The site on the DUSAM domain-containing protein from Archangium sp. posed a problem of mixed chemistry. Its largely helical surface placed leucines, threonines and aromatic rings between charged groups of both signs, so a binder had to cover nonpolar patches without stranding polar groups. Every structure and every outcome described here was computed rather than measured.

Target sequence: MSEKDDWQPLRDLARRVLDNNEPLVLTEDVCDLLRRTGGQVALGAEEVEQALSEVPRATGLLREIDRRISEGTLRLTPALLRMYRLRDAGDLEGACRQMEEVLAVEVVPLYRDIASGELEKLKELKR

Starting design, an 83-residue minibinder: DEEARRKKKKRLKKELEVNMIRLVDFFEDDDIDDDDKDEVFNIFIAYLRVRRSGDEDVDEMEKIVKKSEKLLKKIEKKRKAKR

Predicted structure:
């Protein structure tokens, strides 16, 4: 089971704290969640630990983790679909560009791995 | 049996991509109410994780197809009611 890769607890926390104005309580479980998900979105461990020292900074950390997940999801999902359409139409250069544009701005390793993997497949097809 | 599994995976991949395109279109047109947006994000994230795994999890693909079809019907019904 890949519970450590499950972002649902982070997203649930973000909805409660950021959208519904519930106070963020820095229990051990919440801190561990923020450490894990912070690393998963390429935030540095020192930055994360400094944010956990006080509630306002930890709330900003939660907001940044949530933003990286959401923006990456909304960037990559349509880009993949455009890439497949371009690939199937024979426009391999356009398909590559879709993935290259994601990689130019994306920092989240999961999203980068998907985009770079698809880009490598496209380059094999161009050969 | 292996051929049947391969055929099912190909069908599910096509259905999944169709459903994702529809959801993206609704999302970009701002045709999804706030209560449904979180479920749309959950489906997008699950889709991306299946793409990361190389589309080997046929059961997860089928789960996402079923969830996305149900959500699309809900969104389309709400959209028609507004018109």
């Amino acid at each position: 089971m890949s519970e450590k890769d499950d972002w649902q607890p982070l997203r649930d926390l973000a909805r409660r704290v950021l959208d519904n104005n519930e106070p963020l309580v820095l229990t051990e479980d919440v801190c561990d969640l923020l450490r894990r998900t912070g690393g998963q979105v390429a935030l540095g461990a020192e930055e994360v630990e400094q944010a956990l020292s006080e509630v306002p900074r930890a709330t900003g950390l939660l907001r940044e983790i949530d933003r990286r997940i959401s923006e990456g999801t909304l960037r990559l999902t349509p880009a993949l679909l455009r890439m497949y359409r371009l690939r199937d139409a024979g426009d391999l250069e356009g398909a590559c560009r879709q993935m290259e544009e994601v990689l130019a701005v994306e920092v989240v390793p999961l999203y980068r791995d998907i985009a770079s993997g698809e880009l490598e497949k496209l380059k094999e097809l161009k050969r | 049996d292996e051929e049947a599994r391969r055929k099912k995976k190909k069908r599910l991949k096509k259905e999944l991509e169709v459903n994702m395109i529809r959801l993206v279109d609704f999302f970009e047109d701002d045709d999804i109410d706030d209560d449904d947006k979180d479920e749309v994000f959950n489906i997008f994230i699950a889709y991306l994780r299946v793409r990361r795994s190389g589309d080997e999890d046929v059961d997860e693909m089928e789960k996402i197809v079923k969830k996305s079809e149900k959500l699309l019907k809900k969104i389309e019904k709400k959209r028609k009611a507004k018109r």

Binder helix 1 lay against target L74, P78, L81 and Y84, while helix 2 spanned the site from target R11 to E118. Each variant carried several replacements in the binder and was compared with the working design, the best one so far, beginning with the starting sequence.

The combination of Y47A and R49Q was likely a setback. Binder Y47 had rested on target T77, which alanine no longer reached. Q49 kept the arginine's hydrogen bond to the backbone of target D5 but lost its contact with L110. Both side chains were shorter, and the reduced coverage may have outweighed new contacts made by binder D38 and I45.

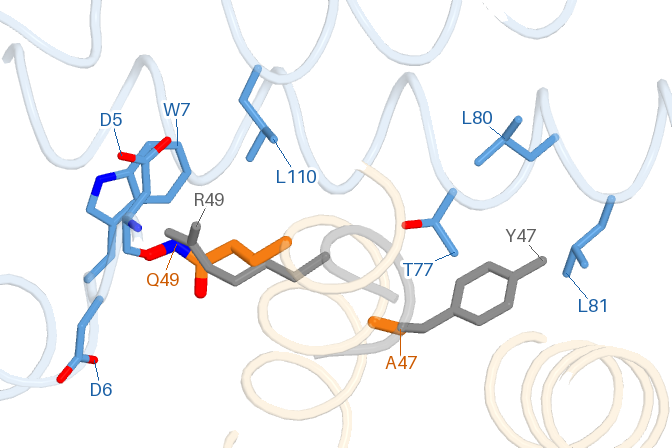
Y47A and R49Q are shown near target D5, T77 and L110, with old side chains in gray, new ones in orange and target residues in blue. Only one of the repeated predictions is pictured each time, with dashes for its possible hydrogen bonds; some don't hold up in repeat predictions, and the text doesn't count them.

According to the structural model, F27V, E28A and F44P together sharply decreased binding. The ring of binder F44 had covered target T73, L74 and T77, whereas proline met only T73 and, lacking a backbone NH, may also have strained helix 2. V27 only grazed target L74, where phenylalanine had sat, and position 28 lost a marginal contact with target P78.

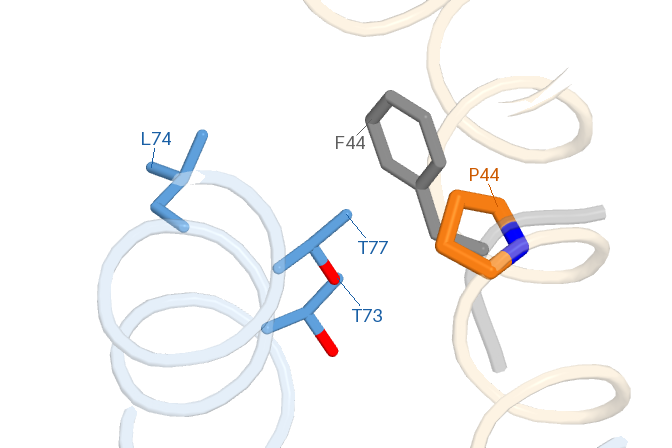
F44P is shown with target T73, L74 and T77.

For the variant with M20R, E28Y and R52L, predicted binding was much weaker than that of the working design. Binder R52 had lain along target L110, D113 and I114 and formed a salt bridge with D113. Leucine lost both that charge pairing and I114. Binder R20 left target L81 for Y84, and a new contact between Y28 and target P78 apparently did not compensate.

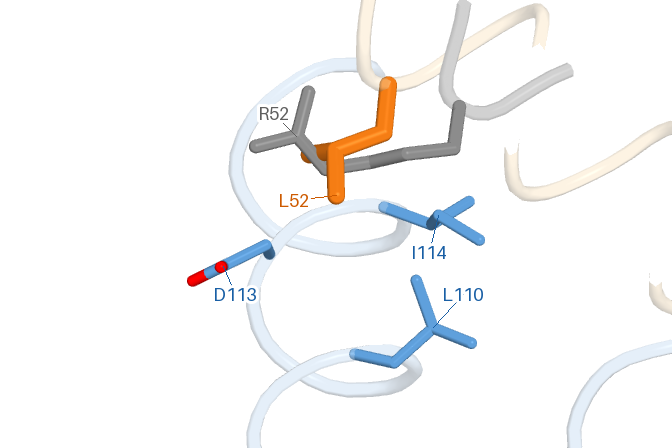
R52L is shown with target L110, D113 and I114.

With M20S, D38E and R52H, the binder may well have bound far less avidly. Serine was too short to keep methionine's contact with target L81, and H52 touched target L110 and I114 without pairing with D113. These losses probably outweighed the gain at E38, which kept a salt bridge to target R11 and added one to R15. Positions 20 and 52 had again changed together, so their effects could not be separated.

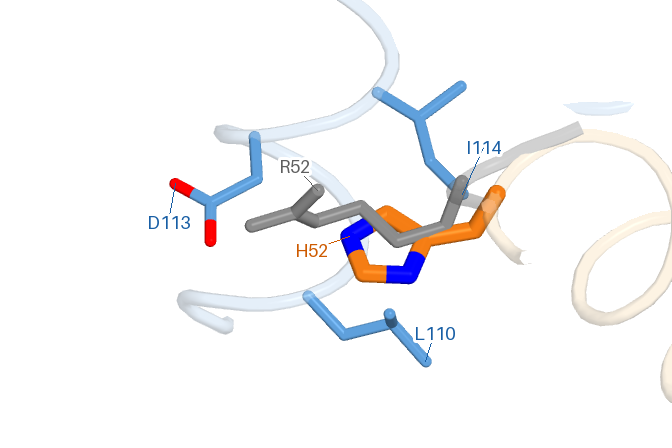
R52H is shown with target L110, D113 and I114.

The affinity of the variant with V24T, L48H and R52W was estimated to be far below that of the working design. Binder L48 had nestled against target T73, L76 and Y111. Histidine hydrogen-bonded to T73 and T77 but left Y111, bringing a polar ring into largely nonpolar surroundings. W52 shifted toward target L80 and E118, hydrogen-bonding to the latter and abandoning D113, while T24 stayed on target P78. The new hydrogen bonds seemed a poor exchange for the original fit.

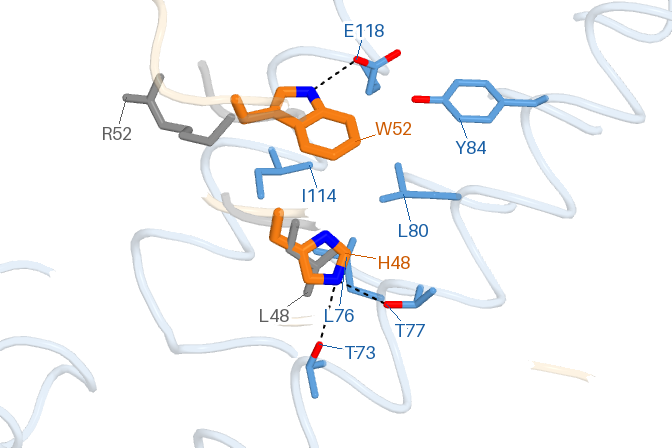
L48H and R52W are shown with target T73, L76, T77, L80, I114 and E118.

Combining E28D, D38E and Y47W was likely a wash. The larger ring of binder W47 extended from target T77 onto L80, L81 and Y84. E38 kept the salt bridge to target R11 and leaned on R15, while D28 and binder V24 lost touch with target P78. The contacts did not settle whether the wider coverage was neutral or offset by these losses, and the variant was not carried forward.

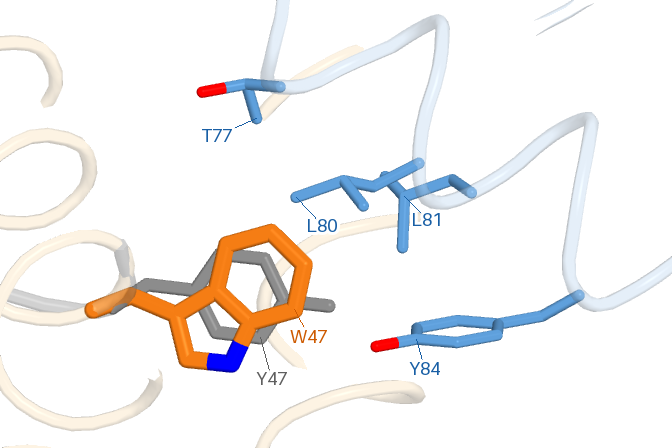
Y47W is shown with target T77, L80, L81 and Y84.

In the structural model, D38A with R49K decreased binding. Alanine removed the carboxylate that had paired with target R11. Lysine preserved the positive charge at binder position 49 but only brushed target D5 and D6, losing the backbone hydrogen bond and the L110 contact. Charge alone thus did not reproduce the arginine's interactions, although either replacement could have caused the decline.

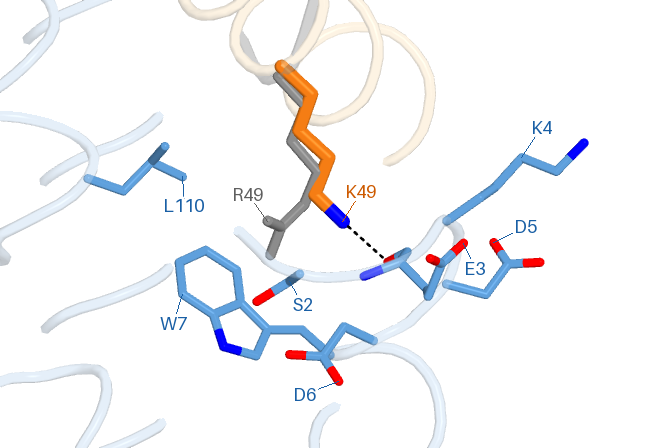
R49K is shown with target D5, D6, W7 and L110.

Predicted binding of the variant with N42T and I45Q was on par with that of the working design, which was retained. Binder T42 reproduced the asparagine's hydrogen bonds to target Q8 and R11, and position 45 moved from target W7 to T73. Binder R49 lost its hydrogen bond to target D5 and its L110 contact, and R52 lost its salt bridge to D113. This suggested that those interactions alone did not account for the earlier declines.

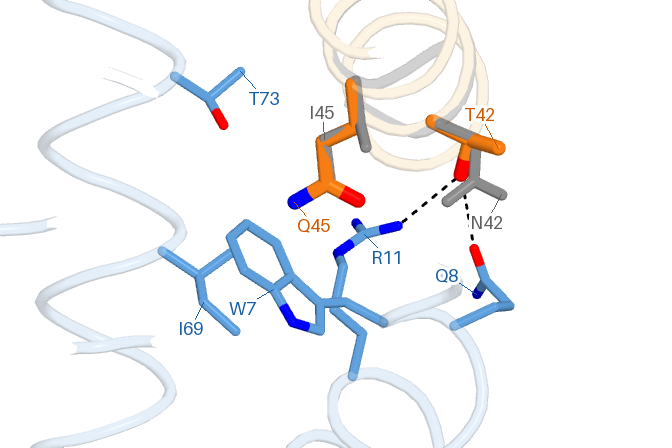
N42T and I45Q are shown with target W7, Q8, R11 and T73.

Given E28P and F44R, the binder was expected to hold the target much less avidly. R44 touched target T73 but not L74 or T77, placing a flexible, charged group where a flat nonpolar ring had been. Binder P28 made no lasting target contact and could have disturbed helix 1, so the phenylalanine's share of the loss remained uncertain.

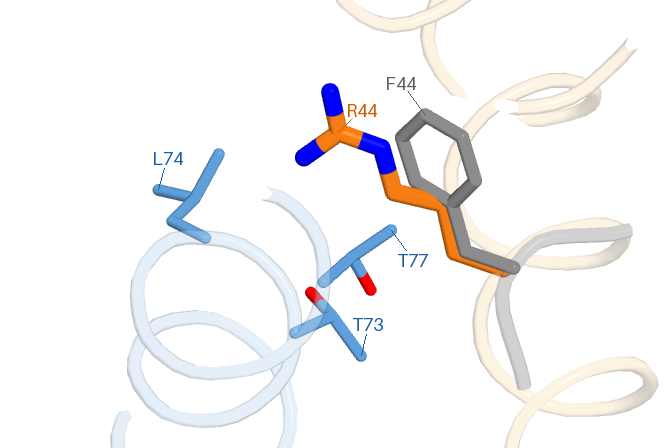
F44R is shown with target T73, L74 and T77.

With F44S and R49A, estimated affinity was far lower than that of the working design. Serine scarcely reached target T73 and T77, and alanine left target D5 and L110 altogether. Removing most of both side chains presumably left gaps at the middle of the interface and at its edge.

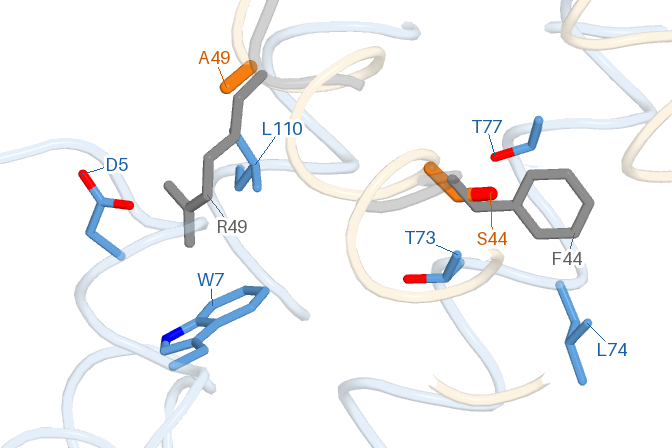
F44S and R49A are shown with target D5, T73, L74, T77 and L110.

The pair F44L and I45V was likely a major setback, although both replacements stayed hydrophobic. Binder V45 kept target W7 and added T73, and binder D35 gained a salt bridge to target R15. L44, however, retained only T73 of the phenylalanine's partners. Since position 45 had tolerated glutamine, the loss pointed to position 44, where shape appeared to matter as well as hydrophobicity.

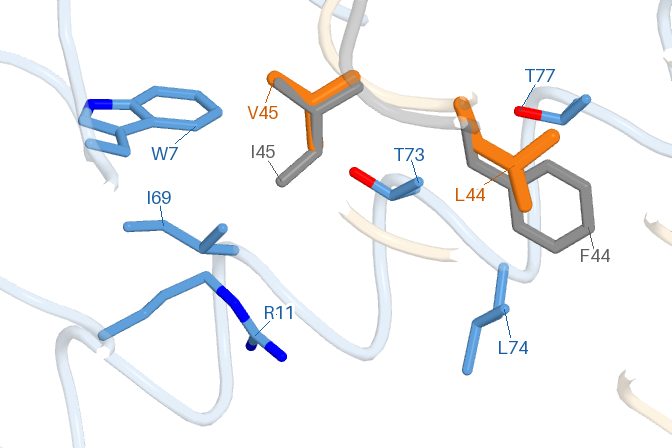
F44L and I45V are shown with target W7, T73, L74 and T77.

The model indicated that F44Q with R49I greatly decreased binding. Binder Q44 contacted target T73 and hydrogen-bonded to T77, but left L74 uncovered. I49 rested on target D5 without the backbone hydrogen bond or the reach to L110. A polar link to the threonine did not appear to substitute for the aromatic face.

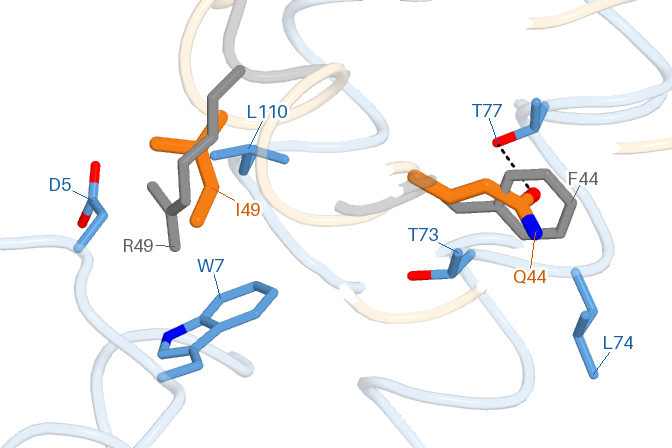
F44Q and R49I are shown with target D5, T73, L74, T77 and L110.

The variant with E28D, F41Y and L48F had much weaker predicted binding than the working design. Binder Y41 kept the phenylalanine's contacts with target R11, S70, T73 and L74, and D28 lay clear of the target. F48 added target T77, L80, L110 and I114 to the leucine's partners, yet binder M20, V24 and F44 lost target L81, P78 and L74, respectively. The bulkier ring may have wedged the surfaces apart, though the added hydroxyl at position 41 could also have contributed.

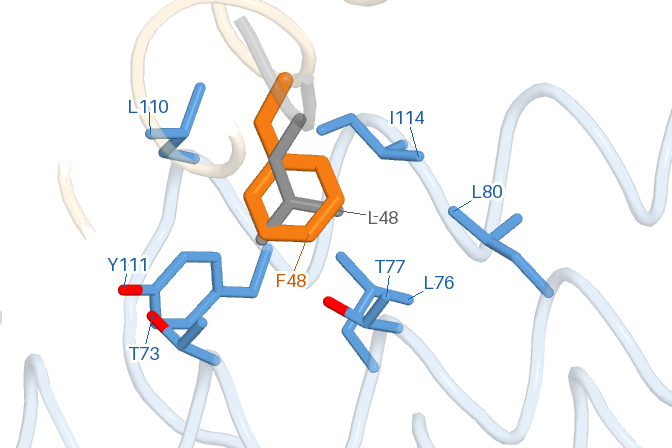
L48F is shown with target T73, L76, T77, L80, L110, Y111 and I114.

With E17Q and F27H, the binder may well have bound the target more avidly. Q17 lay on target Y84 as glutamate had, H27 stayed on target L74, and binder D38 gained contact with target R15. Removing a charge beside an aromatic ring could have reduced the cost of shedding water, but such similar contacts did not explain the result. Both replacements entered the working design.

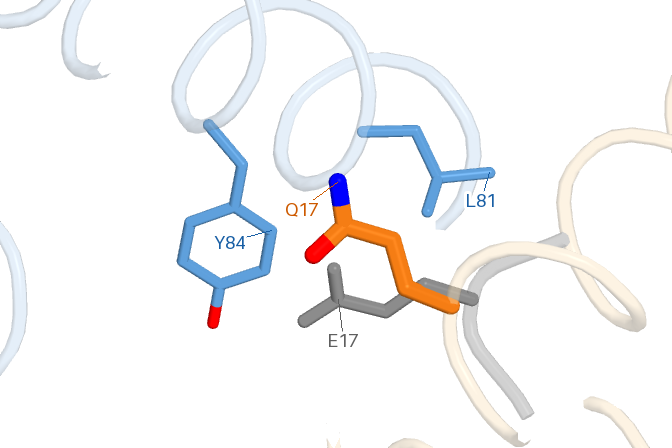
E17Q is shown with target L81 and Y84.

The estimated affinity of the variant with F44M and Y47Q fell far below that of the new working design. Binder M44 reached target T73 and T77 but, like every earlier substitute there, missed L74. Q47 lost target T77, and binder V24 slid from target P78 and L81 toward T77. Removing both aromatic rings probably loosened the middle of the interface.

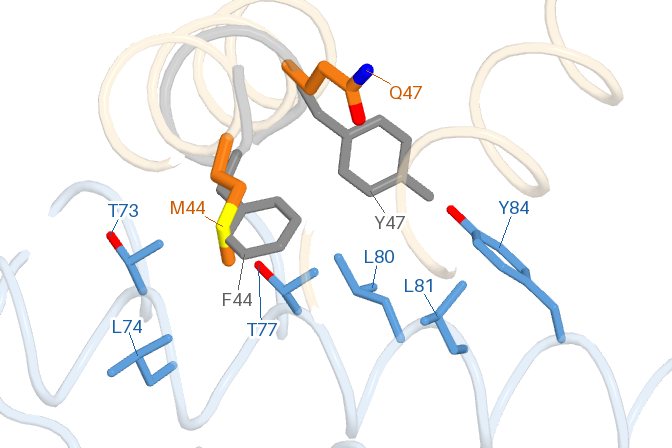
F44M and Y47Q are shown with target T73, L74, T77, L80, L81 and Y84.

Together, I45L, L48M and R49E were likely a step backward. Binder L45 remained on target W7, while M48 traded target T73 and Y111 for L80 and I114. E49 lost target D5 and only skimmed L110, plausibly because its negative charge was unwelcome beside the aspartate. Binder F44 also lost its contact with target T73.

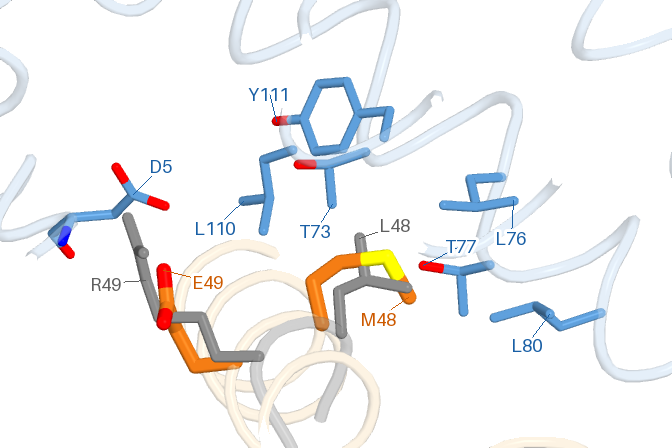
L48M and R49E are shown with target D5, T73, L76, L80, L110 and Y111.

According to the structural model, F41E, Y47W and I75L together increased binding. Binder F41 had lain across target R11, S70, T73 and L74. Glutamate kept L74, formed a salt bridge with R11 and hydrogen-bonded to S70, while binder I45 spread onto target R11, I69 and T73. W47 again covered target T77, L80, L81 and Y84, and position 75, in binder helix 3, stayed off the target. The earlier neutral result with W47 made E41 a plausible contributor, but no variant isolated it. All three replacements were kept.

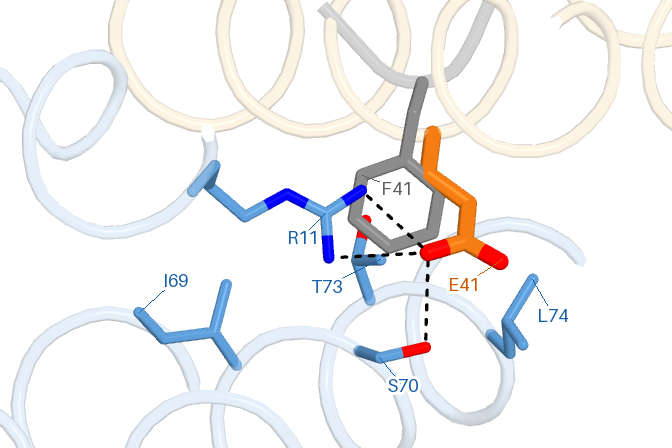
F41E is shown with target R11, I69, S70, T73 and L74.

The best design overall therefore carried E17Q, F27H, F41E, Y47W and I75L. It was predicted to bind better than the starting design, with a confidently modelled interface.

Final design: DEEARRKKKKRLKKELQVNMIRLVDFHEDDDIDDDDKDEVENIFIAWLRVRRSGDEDVDEMEKIVKKSEKLLKKLEKKRKAKR

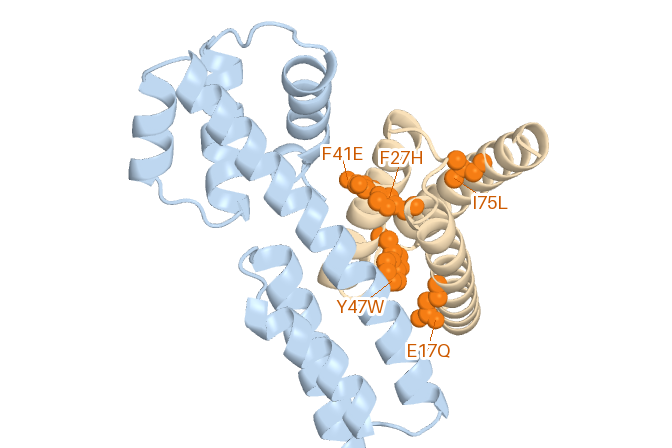
The final complex is shown with the target in pale blue, the binder in pale orange and the side chains that differ from the start as orange spheres.

The predictions favored a closely fitted nonpolar core in binder helix 2: phenylalanine at 44 across target T73, L74 and T77, leucine at 48 against target L76 and Y111, and a large aromatic residue at 47 on target T77. Around that core they favored acids at binder 38 and 41 facing target R11, and arginines at 49 and 52, whose long side chains reached target L110 while pairing with D5 and D113. Binder R51, never varied, linked target Y84 and E118. In helix 1, the favored set was Q17 on target Y84, M20 and I21 on L81, V24 on P78 and H27 on L74, while positions 42 and 45 in helix 2 appeared more permissive. With the caveat that replacements were always tested in groups, the predictions argued against giving up F44, placing a bulkier or polar ring at 48, shrinking position 47 or replacing arginine 49 or 52, even where the change added contacts.